Designing a minibinder for an Acidimicrobiaceae UspA domain protein

The binder covers the edge of a β-strand near the C-terminus of the target, a UspA domain protein from Acidimicrobiaceae. This surface runs from a row of valines to an arginine-rich tail and is flanked by helices bearing aromatic and charged side chains. The starting design, an 89-residue minibinder, pairs its first strand with that edge. All structures and binding effects described here are predictions, and none has been measured.

Target sequence: MVEAGFTEHRRVVVGYDGSESGRTALQFAVDEAKRRRSTLVIVYSWTVPEFGYGPTPSAVEELEAAGRALLDDATAQVRALEPDLDLETVLEEGNPASRLIEQCETADLLVVGARGHGGFTSLLLGSVSDQLVHHAPIPVVVVRRRA

Starting binder sequence: SLEEAEAAARRLGVNLIVVFVDDDGDYEPQVYSPEALAAFRRAREAGFRPVEVEFEDEDGDPVTIPVYVREDGSIIVPEPFRLRRRRRR

Each design is made from, and compared with, the parent, meaning the best design so far. Mutations carry forward only when a design becomes the parent. Target residues are always labelled as such, and all others belong to the binder.

1. Q: In strand 1, I17 makes backbone hydrogen bonds with target V140 and V142 and rests against target V141, while loop residue D23 grazes target R145. What do I17V and D23N do?
A: Together they are expected to hurt, and the binder cannot be placed reliably on the target. Valine may fill the space beside target V141 less well, but the loss of the aspartate's charge could also matter.

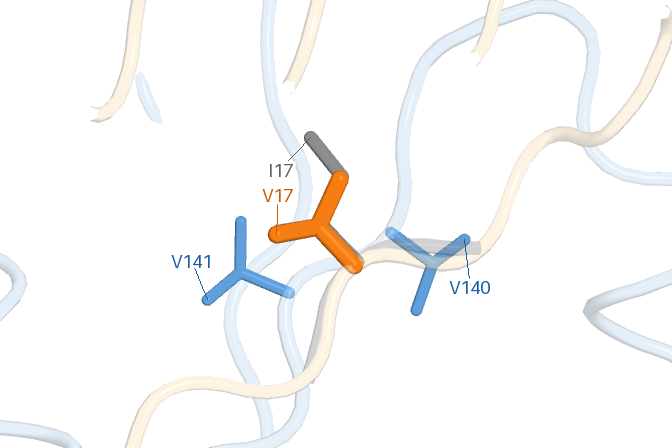
I17V is shown near target V140 and V141, with the old side chain gray, the new one orange and target residues blue. The close-ups each come from a single predicted structure, whose polar contacts are dashed; only those that persist from model to model count as bonds in the text.

2. Q: F20, in strand 1, lies against target R144 and R146, whereas V63, in strand 4, has no lasting target contact. How do F20Y and V63Y fare?
A: The pair is expected to help, and this design becomes the parent. The binder shifts position, with Y20 against target R144. Tyrosine keeps a flat ring and adds a polar hydroxyl, which may suit an arginine neighbour, though either mutation could be responsible.

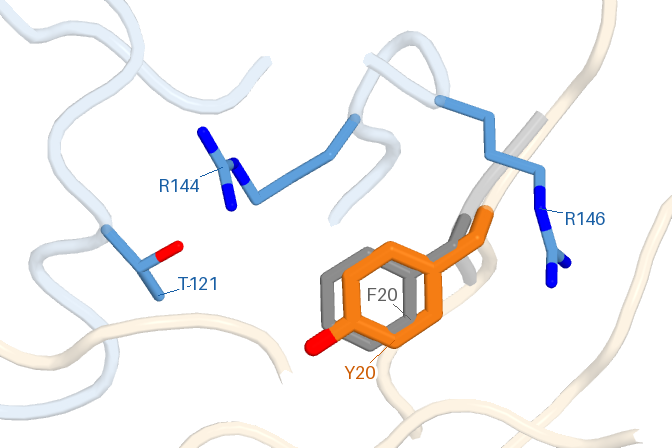
F20Y is shown with target T121, R144 and R146.

3. Q: R86 sits in a loop near the binder's C-terminus and makes no consistent contact with the target. What follows from R86Q?
A: It is expected to help and is carried forward. Q86 also stays off the target, but D22 gains a salt bridge with target R146. Less positive charge may suit the target's arginine-rich tail, although no direct contact at position 86 explains the gain.

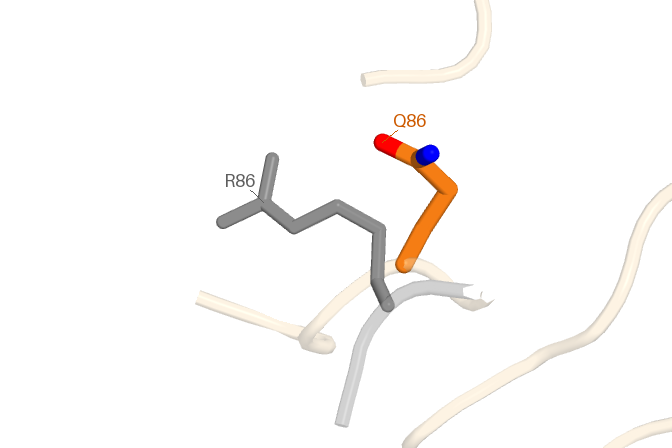
R86Q is shown with no target residue near enough to draw.

4. Q: Loop residue L2 leans on target F28 and E32, and L16, in strand 1, nestles against target L123, V133 and V142. What happens with L2H and L16V?
A: These mutations are expected to hurt badly, and no dependable bound arrangement emerges. Histidine is more polar than leucine and valine is shorter, so hydrophobic packing may suffer at either site or both.

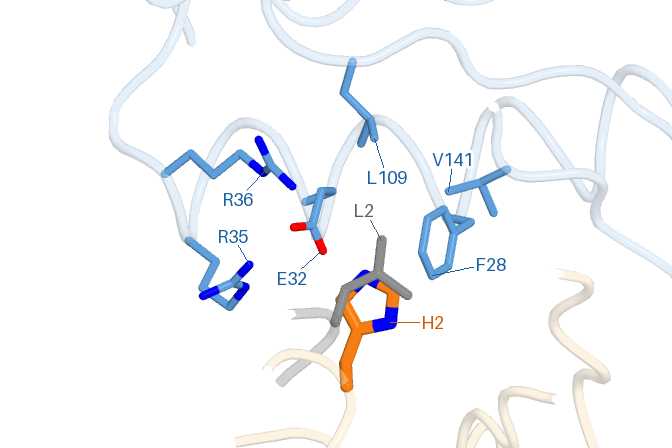
L2H is shown with target F28, E32, L109 and V141 among its neighbours.

5. Q: E52, in strand 3, lies against target G119. What is the effect of shortening it with E52D?
A: Little change is expected, so the parent stays. D52 forms a salt bridge with target R144, which may simply trade one modest interaction for another.

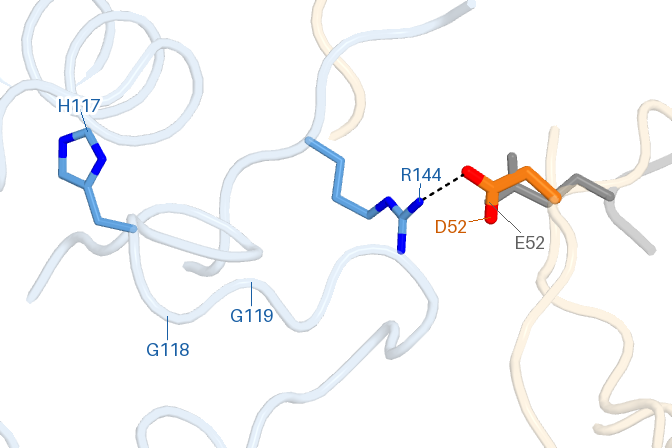
E52D is shown with target H117, G118, G119 and R144.

6. Q: F40, in helix 2, presses on target F120 and L124, and P66, in strand 4, brushes target F120. What do F40M and P66L bring?
A: They are expected to help, and both enter the parent. Each new side chain only skims target L124, while N15 gains contact with target I138. Flexible methionine or a strand freed of proline might let the binder settle better, but these light contacts do not establish a cause.

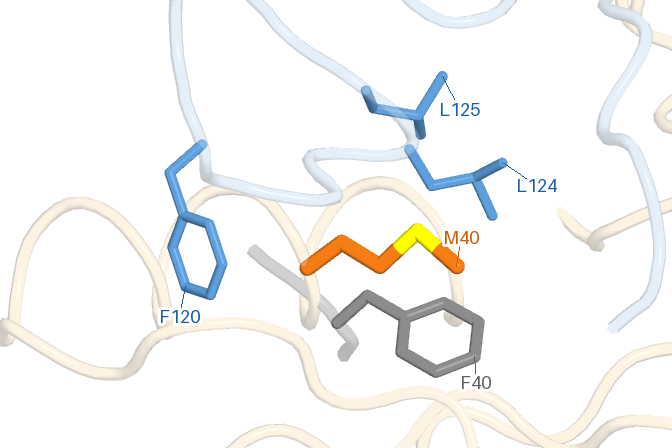
F40M is shown with target F120, L124 and L125.

7. Q: In this parent, the ring of Y20 rests on target R144 and R146. How does Y20L compare?
A: The swap is expected to hurt. Leucine hardly reaches either arginine, and contacts vanish between N15 and target I138, V19 and target V143, and P62 and target R146. An aromatic face probably suits the flat, charged ends of the arginines better than an aliphatic branch does.

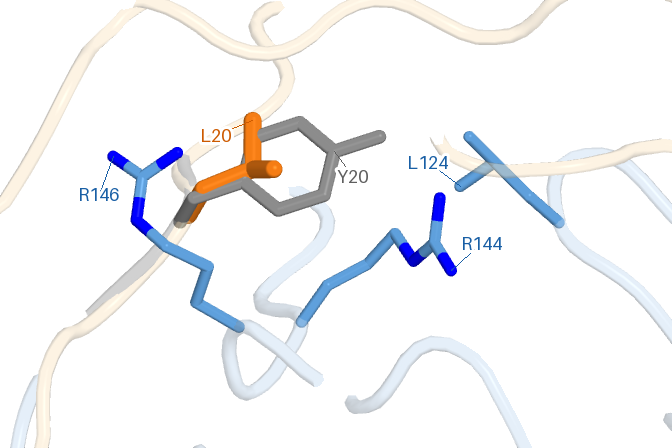
Y20L is shown with target L124, R144 and R146.

8. Q: T64, in strand 4, hydrogen-bonds to target R146. What comes of T64D?
A: It is expected neither to help nor to hurt, and is not kept. D64 only grazes target R146, and P62 loses contact with that arginine, while E6 no longer sits near the like charge of target E32. These changes may offset one another. Placing an acid near an arginine does not guarantee a salt bridge.

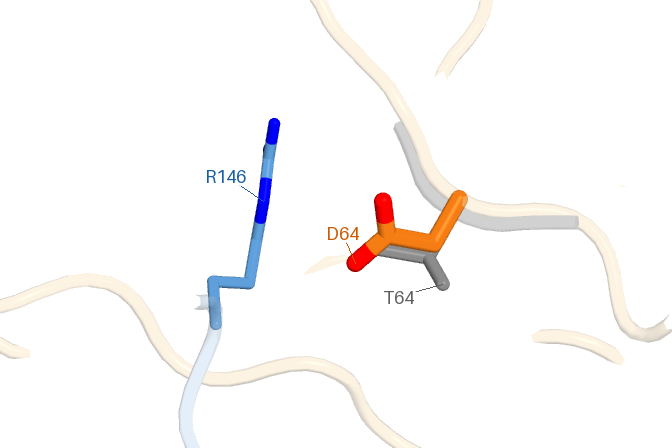
T64D is shown with target R146.

9. Q: Loop residue N15 hydrogen-bonds to the backbone of target A136 and V140 and touches target I138 and P139, while Y20 lies on target R144 and R146. What about N15S with Y20D?
A: This combination is expected to hurt. S15 keeps the hydrogen bonds but loses the packing, and D20 forms a salt bridge with target R144. The charge pair apparently cannot make up for smaller side chains at one or both sites.

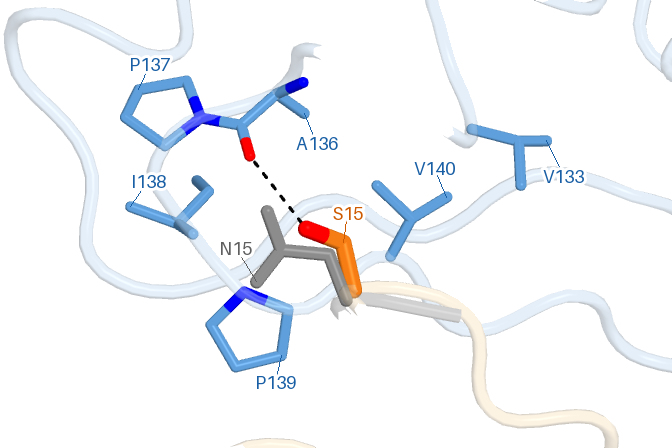
N15S is shown with target A136, I138, P139 and V140.

10. Q: Y27, in strand 2, sits against target F28. What does Y27L do?
A: Leucine here is expected to hurt. It still meets target F28, but V19 loses its contact with target V143. The larger aromatic side chain may fit the target's ring better and support the packing nearby.

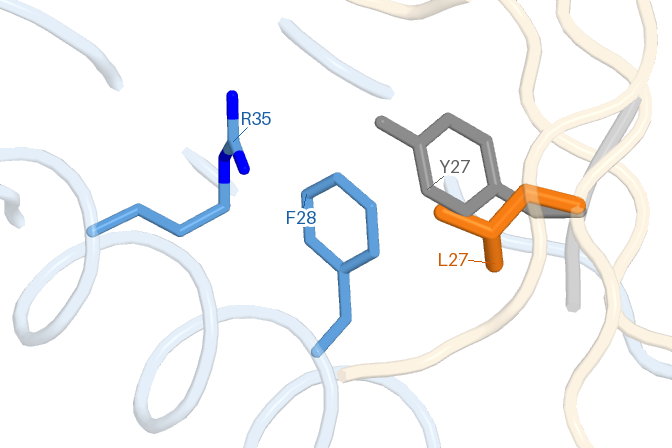
Y27L is shown with target F28 and R35.

11. Q: The parent still has T64 hydrogen-bonded to target R146. How does T64A fare?
A: Alanine is expected to help, giving a new parent. Here A64 has no persistent target contact, and packing is lost between N15 and target P139 and between I17 and target V141. The contacts do not explain the gain, though they suggest the threonine's hydrogen bond is dispensable.

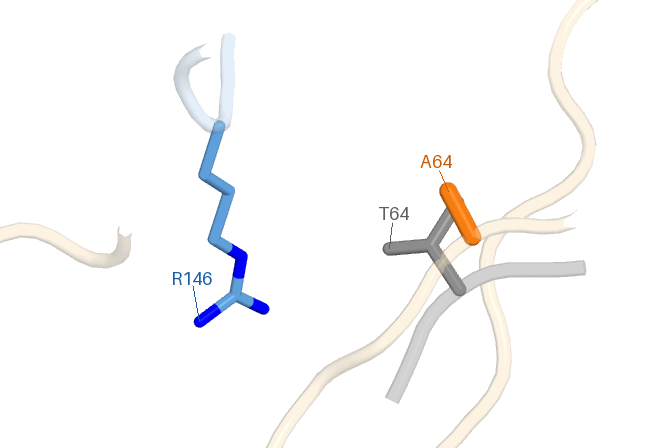
T64A is shown with target R146.

12. Q: R41, in helix 2, lightly touches target D130 and H134, and E52 now lies against target R144 in a salt bridge. What happens with R41M and E52R?
A: The pair is expected to hurt greatly. M41 leaves the target, and R52 only brushes target R145 and R146. R44 loses its salt bridge to target D130, and V19 and Y20 lose some packing. Positive charge beside the target's arginines is a plausible cause, although R41M may contribute.

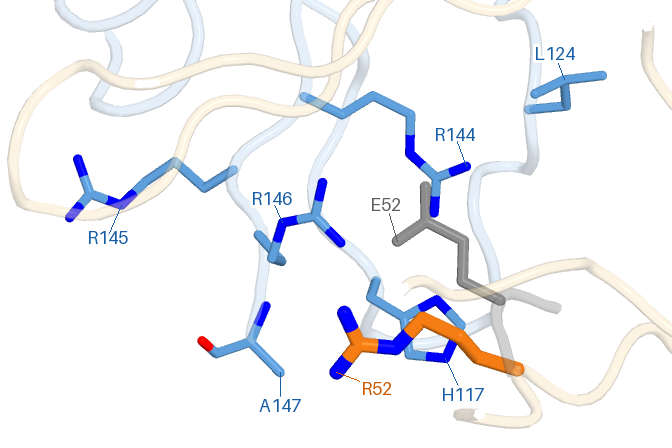
E52R is shown with target R144, R145 and R146.

13. Q: A8 and A9, in helix 1, and I75, in strand 5, make no regular target contact, while E52 pairs with target R144. What results from A8L, A9L, E52D and I75R?
A: As a set they are expected to help, and all are carried forward. L9 reaches target P139, D52 keeps the salt bridge, and L8 and R75 stay off the target. I17 regains target V141, and D22 pairs with target R146. The added hydrophobic contact may contribute, but no single mutation can be credited.

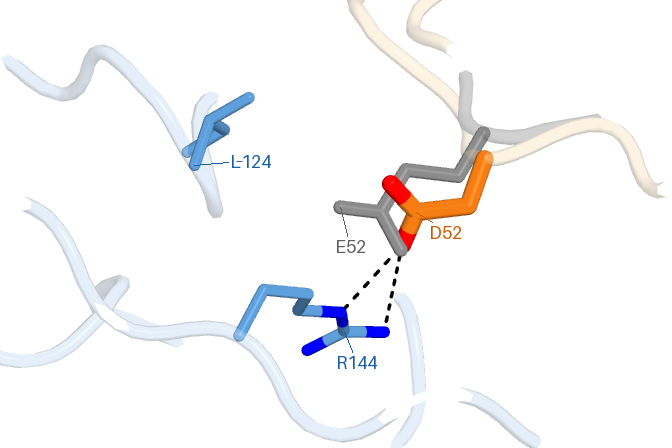
E52D is shown with target L124 and R144.

14. Q: L16 fits against target V133 and V142, and Y27 against target F28. What do L16Y and Y27Q do?
A: They are expected to hurt severely, leaving the binder's placement uncertain. Tyrosine may be too bulky or polar for the target's valines, and glutamine removes the ring beside target F28. Their effects cannot be separated here.

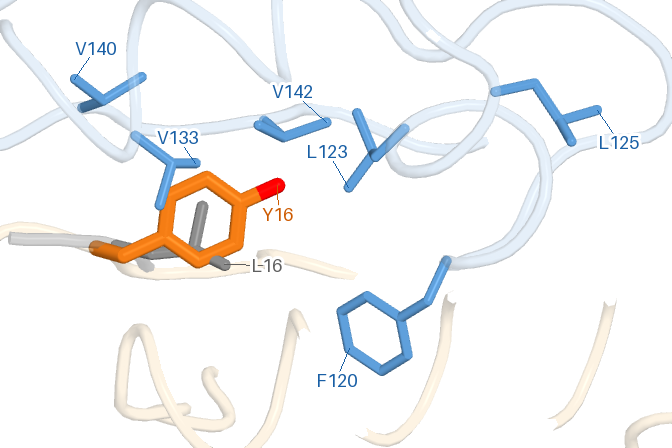
L16Y is shown with target L123, V133, V140 and V142.

15. Q: R41 now forms a salt bridge with target D130 and both hydrogen-bonds to and rests on target H134. What is the effect of R41N?
A: No real difference is expected, and the parent keeps arginine. The shorter N41 merely skims target D130. The arginine's interactions may add little overall, perhaps because water competes for these polar groups.

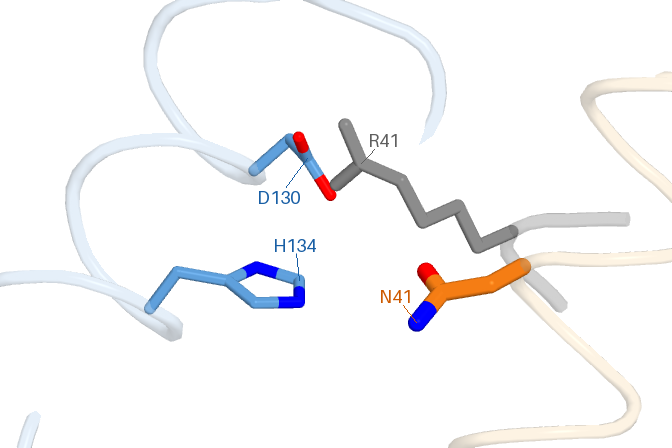
R41N is shown with target D130 and H134.

16. Q: I17 pairs its backbone with target V140 and V142 and sets its side chain against target V141. How does I17K compare?
A: This single mutation is expected to hurt a great deal, and no convincing complex is predicted. Lysine probably brings charge into a hydrophobic contact, while removing a β-branched residue that favors the strand shape.

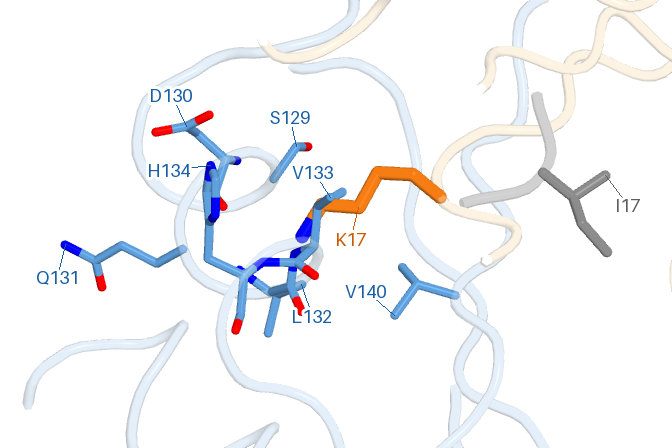
I17K is overlaid on the parent's pose, with target D130, V133, H134 and V140 among the residues drawn.

17. Q: N15 hydrogen-bonds to target A136 and V140, Y20 and D52 both engage target R144, and the terminal R89 lies near the like charge of target K34. What follows from N15W, Y20E, D52Q and R89K?
A: The group is expected to hurt substantially. The binder shifts, W15 keeps only the backbone bond to target V140, Q52 meets target F120, and K89 is off the target. E20 forms salt bridges with target R144 and R146, but D22 and E54 lose theirs to target R146. Bulk at position 15, the lost ring at 20 or rearranged charge pairs could each play a part.

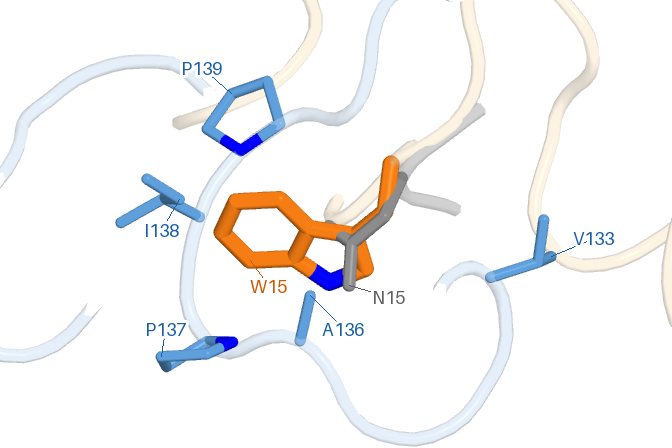
N15W is shown with target A136, P137, I138 and P139.

18. Q: V21, in strand 1, makes backbone bonds with target R144 and R146, Y27 touches target F28, Y63 grazes target R146, and loop residue R88 forms a salt bridge with target D31. What about V21E, Y27M, Y63D and R88H?
A: Together they are expected to hurt heavily, and the binder finds no well-defined position. A less stable strand, lost aromatic packing and a lost charge pair are all possible reasons.

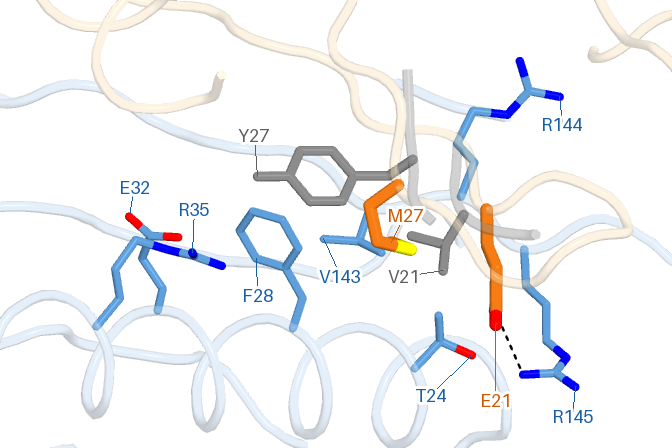
V21E and Y27M are shown with target F28, E32, R35, V143 and R144.

19. Q: V19, in strand 1, tucks against target F28, V141 and V143 and makes backbone bonds with target V142 and R144. What does V19I do?
A: It is expected to leave binding much the same, so valine stays. I19 makes the same contacts, suggesting that the site accepts a slightly larger β-branched side chain without gaining from it.

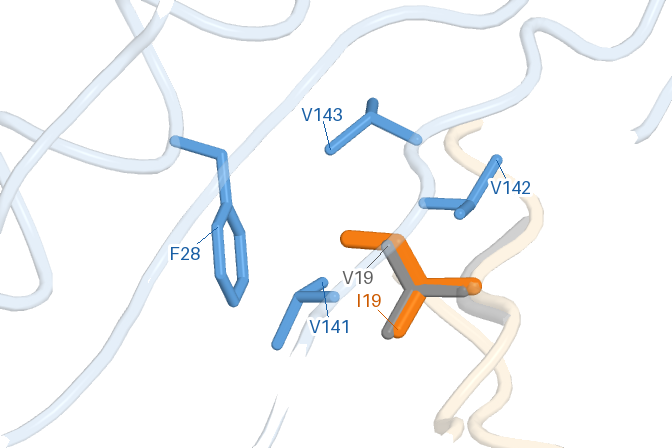
V19I is shown with target F28, V141, V142 and V143.

The best design overall is design 13, which carries A8L, A9L, F20Y, F40M, E52D, V63Y, T64A, P66L, I75R and R86Q. Relative to the start, these mutations together are expected to help greatly, and the interface is predicted with confidence.

Final binder sequence: SLEEAEALLRRLGVNLIVVYVDDDGDYEPQVYSPEALAAMRRAREAGFRPVDVEFEDEDGDPYAILVYVREDGSRIVPEPFRLRRQRRR

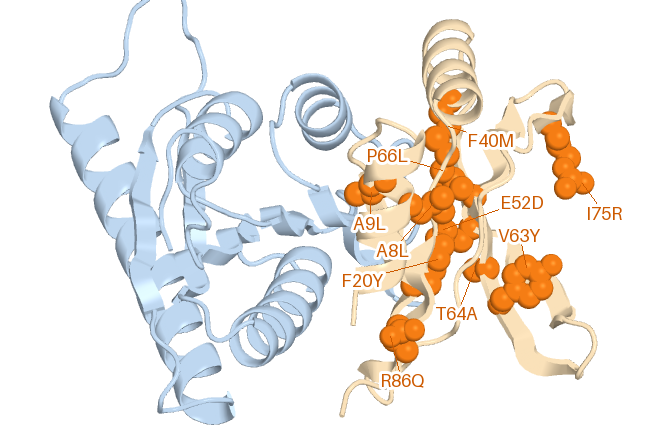
The whole final complex is shown with the target pale blue, the binder pale orange and side chains that differ from the start as orange spheres.

The predictions favor a binder whose residues 15 to 21 pair, backbone to backbone, along target V140 to R146. Hydrophobic side chains support that pairing: leucine at 16 against target V133 and V142, isoleucine at 17 against target V141, and valine or isoleucine at 19 against target F28, V141 and V143. Tyrosine is preferred over leucine both at 20, beside target R144, and at 27, beside target F28. L2, L9 and N15 extend the contact, although their individual contributions are not isolated.

Around this core, the favored design sets acidic D22, D52 and E54 against target R144 and R146, and a small alanine at 64. Position 41 accepts asparagine as readily as arginine, so a modelled salt bridge is not always a benefit. The predictions argue most directly against lysine at 17 and against losing the rings at 20 and 27. Designs with several mutations also suggest avoiding positive charge at 52, a change of size at 15 or 16, and an acid at 20 or 21.